A protein surface that mixes charged side chains with exposed aromatic rings poses a double problem: a binder must cover the rings without stranding the charges away from water. The site considered here, on a cystatin domain-containing protein from Pentapetalae, is such a surface, formed mostly of strands with a helix alongside.

Target sequence: MESGDTGGVTVHSAILIKAKERYLTGGHEPGWKAVPTNDPEVQDAANHAVKSIQKRSNSLSPYELLEVLLAKAKVIEDYARFELLVKLRRGIKEEKFRVEVNKYIEGKFFLNQFEQDHS

Starting nanobody sequence: QWQLVESGGGLVQAGGSLRLSCTASGFTVSKANMGWYRQTAGNEREWVAFINTYGGTIYADSVEGRFTISRDNAKNTVYLQMNSLKPEDTAVYYCAARRPFASPDDPDTYWGQGTPVTVSS

Backbone model:
């Protein structure tokens, strides 16, 4: 039996489902939790953010995701919220952005805000 | 400090239209992630539509194509245009606002008091 095939079929977001189950069983109020930067949902959120930033850019050079430097997630009722620090390349420049992205239970992503991080 | 006041709810026939308004005070709507939720008796609130600080919008599948969220920055107001209304759209509609990158000490979401919408068959 394949271990990976069933993980994505019945669940739109593993983070959202797990946190919601914890809430329903009388667990902790949701708060920000660090998430591994290589988590597939984190990577998907980062890629969505890059595409959304690109759509708003007036740059001649496209943005390219180089790395997710930090990731945290929080559950708000029926969506997961990610705050990520991402490193992007645009032409010859590397730039860092803080991005906030929601993932809804239906699987849709939505970039809430981004801002350039100069540190 | 943030306050939201909804208006525009009421009774409408199926197939009809309503426009809900949400006027904000204490902050500028273009600097917040603004949205609408709805709630029927005995159920949890469900999201309906959001508009981000850059004008991007997203809709729940159940309303996409029928509802439009928009923003008028001069009036500090967000609208929900609801067309082709169905009895299933009957709910109390809540305006919601969130500060992106909010500190842990801030509320996650600021809510209005709600405006009821009834769609008769």

All structures and binding outcomes below come from computation rather than experiment. Residues are numbered sequentially along each chain, not by an antibody scheme. Each trial makes one swap in the parent sequence, meaning the best design so far.

## Trial 1: D108L

Binder Asp108, in CDR3, forms a salt bridge with target Lys74. Predicted binding after D108L is worse than that of the parent sequence. The variant has no reliable pose, but leucine cannot pair with a charge, which may explain the loss.

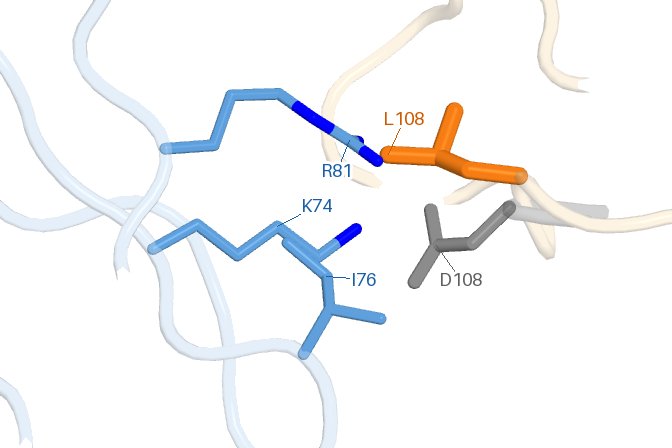
D108L overlaid on the parent pose, with the old side chain gray, the new one orange, and target Lys74, Ile76 and Arg81 blue. Here and below, any dashes link polar atoms that lie close in one sampled model; the text counts only contacts that most of the models share.

## Trial 2: R98K

Binder Arg98, in CDR3, pairs with target Glu100 while lying against the like-charged target Arg81. Under R98K, computed affinity moves downward. The binder's placement becomes uncertain. Lysine keeps the charge, so arginine's reach or hydrogen bonding may matter in this parent sequence.

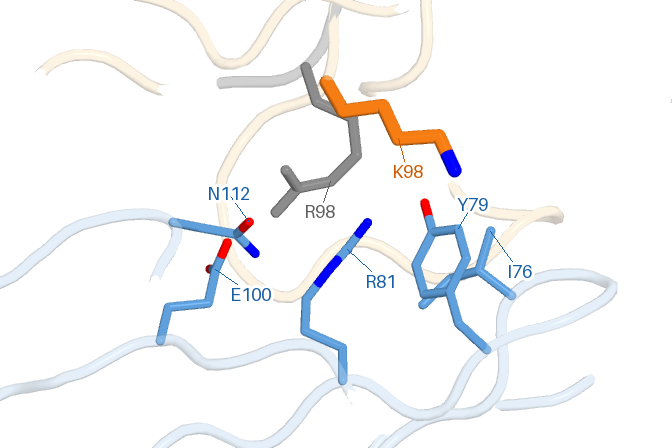
R98K overlaid on the parent pose, near target Arg81 and Glu100.

## Trial 3: T109F

Binder Thr109, in CDR3, makes no lasting contact with the target. Prediction flags T109F as probably tighter than the parent sequence. The new ring only grazes target Tyr79, while binder Asp108 shifts its salt bridge from target Lys74 to Arg81. The gain may reflect a resettled loop as much as direct packing. T109F is carried forward.

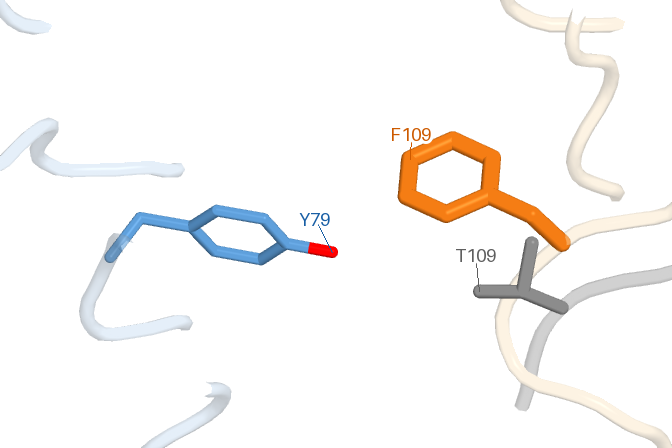
T109F beside target Tyr79.

## Trial 4: F101I

Here F101I is examined. Binder Phe101, in CDR3, nestles among target Glu83, Arg98, Val99, Glu100, Gln113, Phe114 and Glu115, and its backbone hydrogen-bonds to Glu100. Modelled binding is greatly diminished by the swap. No dependable pose emerges; a shorter, branched side chain probably cannot cover the same broad patch.

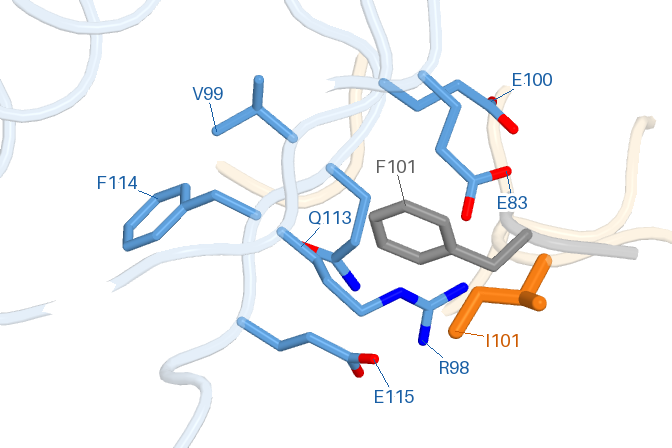
F101I overlaid on the parent pose, among target Arg98, Glu100, Gln113 and Glu115.

## Trial 5: Y54P

Binder Tyr54, in CDR2, rests against target Arg56, Gln113 and Phe114, hydrogen-bonding to Gln113 and the Phe114 backbone. For variant Y54P, expected affinity is decreased relative to the parent sequence. Its contacts are uncertain, but proline lacks both the aromatic ring and the hydroxyl, and may distort the loop.

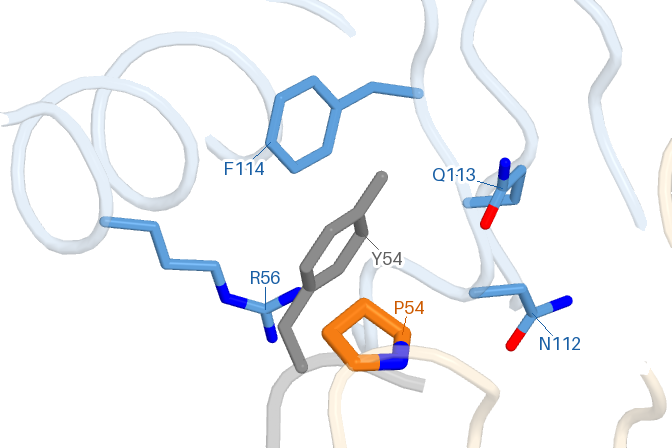
Y54P near target Arg56, Gln113 and Phe114.

## Trial 6: I58N

Binder Ile58, in CDR2, lies against target Tyr104, Lys108 and Phe110. Computation places I58N far below the parent sequence. The binder finds no convincing position, and a small polar amide is presumably a poor partner for two rings and the hydrocarbon stem of a lysine.

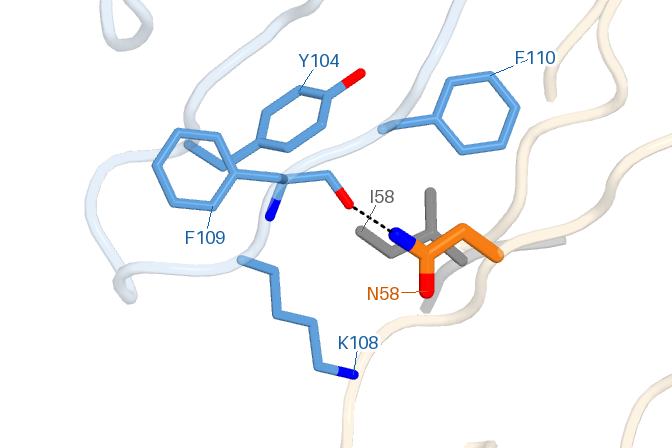
I58N near target Tyr104, Lys108 and Phe110.

## Trial 7: F101Y

F101Y adds a hydroxyl to the binder ring that covers target Val99, Glu100 and their neighbours. Predicted binding after this swap is far worse than that of the parent sequence. No trustworthy contacts show why, though the hydroxyl may lack room or be buried without a partner.

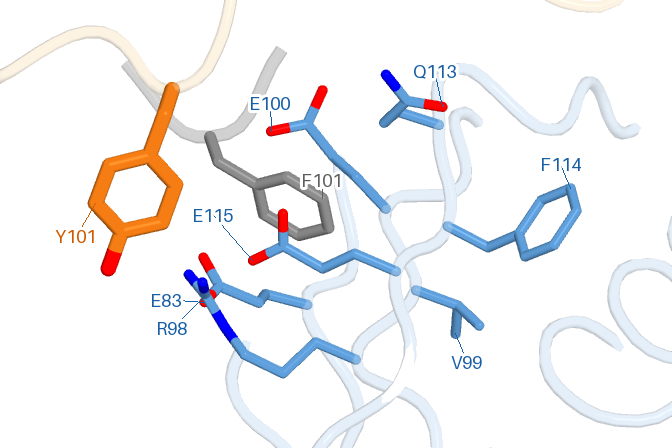
F101Y overlaid on the parent pose, among target Glu83, Arg98, Val99 and Glu100.

## Trial 8: R98F

R98F replaces the binder arginine that touches target Arg81 and Glu100. Under this swap, modelled affinity moves sharply downward. The pose is unresolved, but a bulky nonpolar ring would probably leave both target charges unsatisfied.

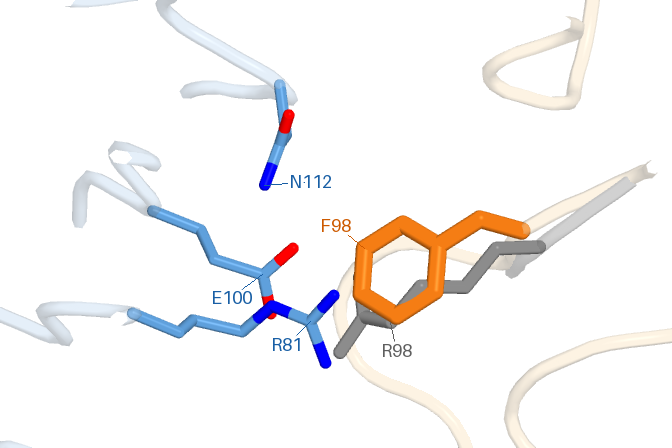
R98F overlaid on the parent pose, near target Arg81, Glu100 and Asn112.

## Trial 9: D108Q

Binder Asp108 now pairs with target Arg81 and hydrogen-bonds to target Tyr79. Prediction flags D108Q as probably looser than the parent sequence. No firm placement results. Since neutral glutamine and leucine both fall short, the negative charge seems to matter.

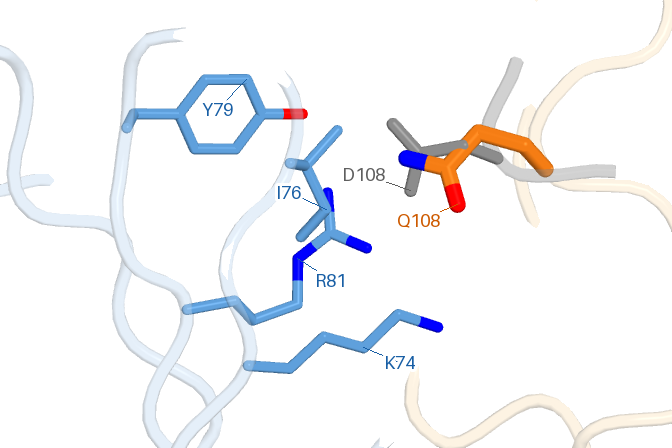
D108Q near target Lys74, Tyr79 and Arg81.

## Trial 10: Y59R

Here Y59R is examined. Binder Tyr59, in CDR2, hydrogen-bonds through its backbone to target Lys108. Computed binding is essentially unaffected by the swap. Arginine merely brushes Lys108, suggesting that neither side chain contributes much. Tyrosine stays.

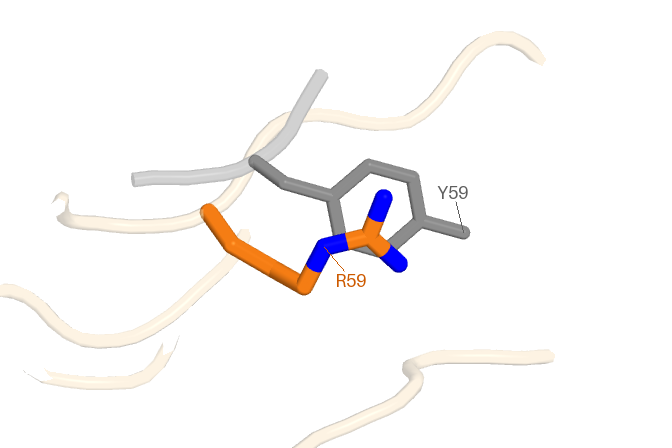
Y59R, with no target residue close enough to be drawn.

## Trial 11: P100A

Binder Pro100, in CDR3, sits against target Gln113. For variant P100A, predicted affinity is decreased relative to the parent sequence. The new contacts cannot be assigned with confidence. Proline may both supply packing and brace the loop that presents binder Phe101.

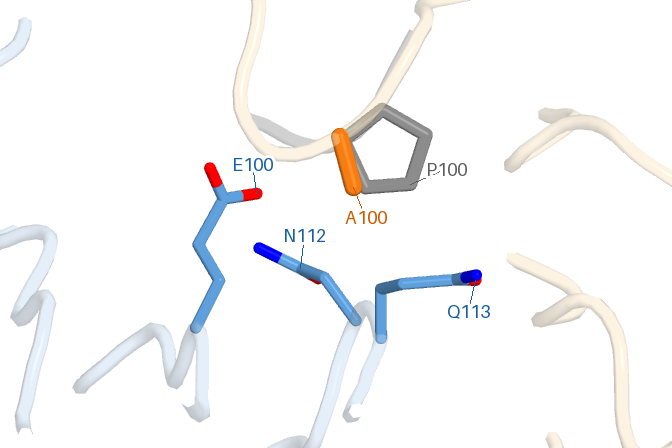
P100A near target Glu100, Asn112 and Gln113.

## Trial 12: G56D

Binder Gly56, in CDR2, makes only glancing contact with target Phe110. Computation places G56D far above the parent sequence. The aspartate forms a salt bridge with Arg56 on the target's helix and leans on Phe110, the likely sources of the gain. Elsewhere, binder Asp108 regains its bridge to target Lys74, while binder Asn33 loses a hydrogen bond to target Asn112 and binder Phe50 leaves target Phe110. G56D is carried forward.

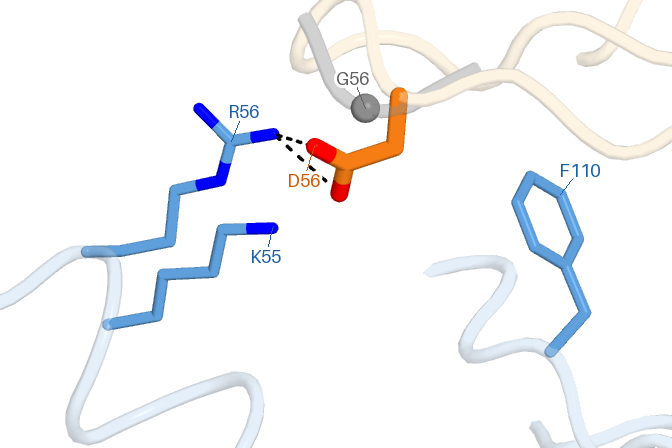
G56D near target Lys55, Arg56 and Phe110.

## Trial 13: Y54L

Binder Tyr54 still touches target Arg56, Gln113 and Phe114, with hydrogen bonds to the latter two. Predicted binding after Y54L is worse than that of the parent sequence. Leucine contacts target Ser52, Arg56 and Phe114 but makes neither bond. Binder Asn52 also loses its packing against target Asn112, and binder Thr53 its bond to target Gln113. Nonpolar bulk alone appears insufficient.

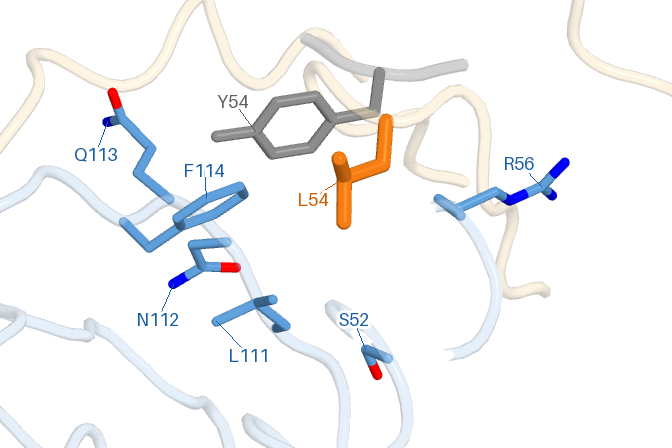
Y54L near target Ser52, Arg56, Gln113 and Phe114.

## Trial 14: P100K

P100K puts a long, flexible side chain where the binder's proline meets target Gln113. Under this swap, expected affinity moves steeply downward. Lysine still touches Gln113, but binder Thr53 and Tyr54 lose their hydrogen bonds to it, and binder Phe101 loses its backbone bond to target Glu100. Proline probably helps keep this network aligned.

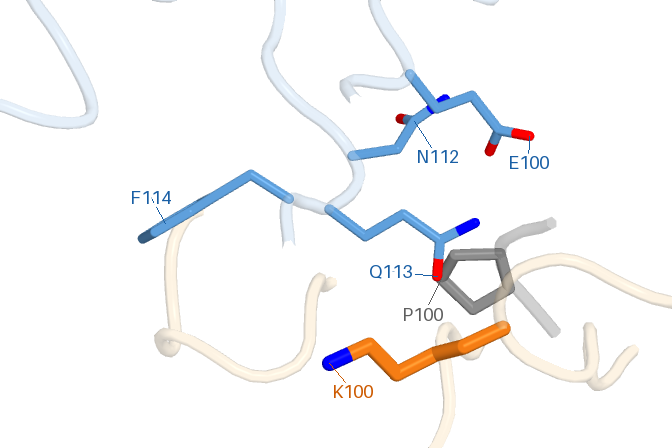
P100K near target Glu100, Gln113 and Phe114.

## Trial 15: R98K

R98K returns in a parent sequence carrying T109F and G56D, with binder Arg98 still against target Arg81 and Glu100. Prediction flags the variant as probably indistinguishable from the parent sequence. Lysine keeps both the salt bridge and the like-charge contact. Added support elsewhere may cushion a swap that was costly in trial 2. It is not carried forward.

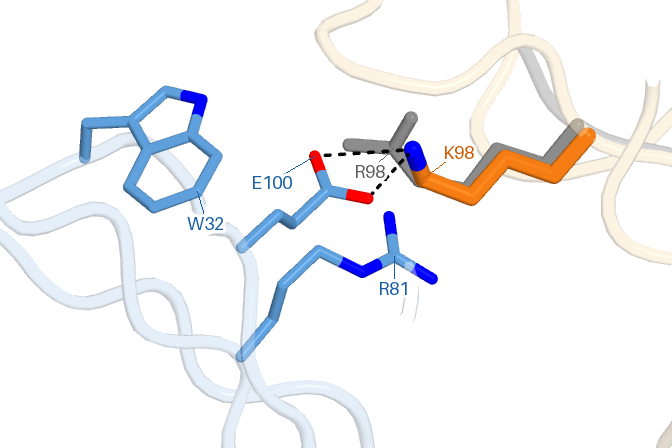
R98K near target Trp32, Arg81 and Glu100.

## Trial 16: R98H

Here R98H is examined, replacing the same binder arginine beside target Arg81 and Glu100. Modelled binding is enhanced by it. Histidine touches and hydrogen-bonds to both residues. Being mostly neutral, it plausibly relieves repulsion while offering the polar groups that phenylalanine lacks. Binder Asn33 regains its bond to target Asn112, and binder Tyr37 and Asp108 gain packing against target Glu77 and Ile76, respectively, though binder Tyr54 loses its bond to target Gln113. R98H is carried forward.

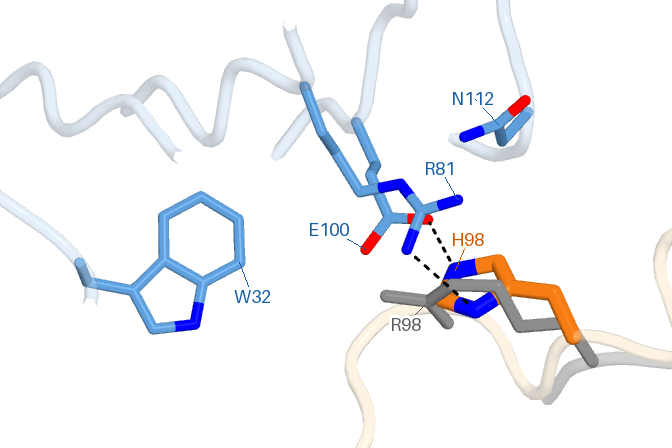
R98H near target Trp32, Arg81, Glu100 and Asn112.

## What the predictions favor

The best design of the series combines T109F, G56D and R98H, and is predicted to bind far better than the start.

Final sequence: QWQLVESGGGLVQAGGSLRLSCTASGFTVSKANMGWYRQTAGNEREWVAFINTYGDTIYADSVEGRFTISRDNAKNTVYLQMNSLKPEDTAVYYCAAHRPFASPDDPDFYWGQGTPVTVSS

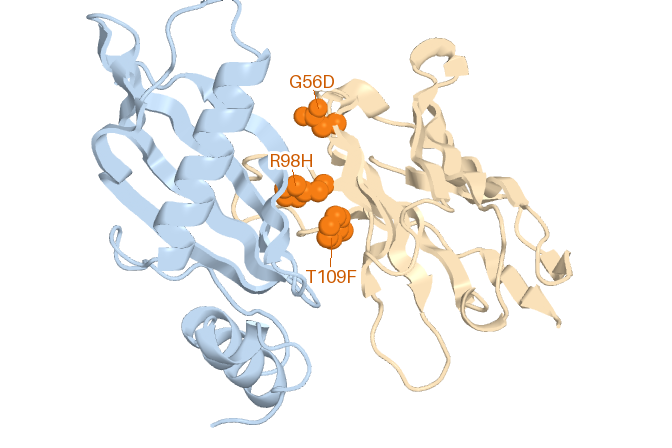
The final complex, with the target pale blue, the binder pale orange, and the side chains that differ from the start as orange spheres.

In the binder's CDR2, the predictions favor hydrophobic Ile58 against target Tyr104 and Phe110, acidic Asp56 opposite target Arg56, and Tyr54 for both packing and hydrogen bonding at target Phe114. Framework contacts, untested by swaps, include binder Trp47 on target Tyr104 and salt bridges from binder Asp61 and Glu64 to target Lys108.

In CDR3, they favor rigid Pro100 and the unsubstituted ring of Phe101, with polar His98 linking target Arg81 and Glu100. Binder position 108 is best left acidic, near target Lys74, and position 109 suits a phenylalanine, which in the final model lies against target Ile76 and Tyr79.

The largest predicted penalties come from isoleucine or tyrosine at binder position 101, asparagine at 58, phenylalanine at 98 and lysine at 100. Removing the charge at 108 or the tyrosine at 54 is also disfavored. Overall, the predictions reward closely fitted nonpolar side chains, with a suitable partner for the target charges around them.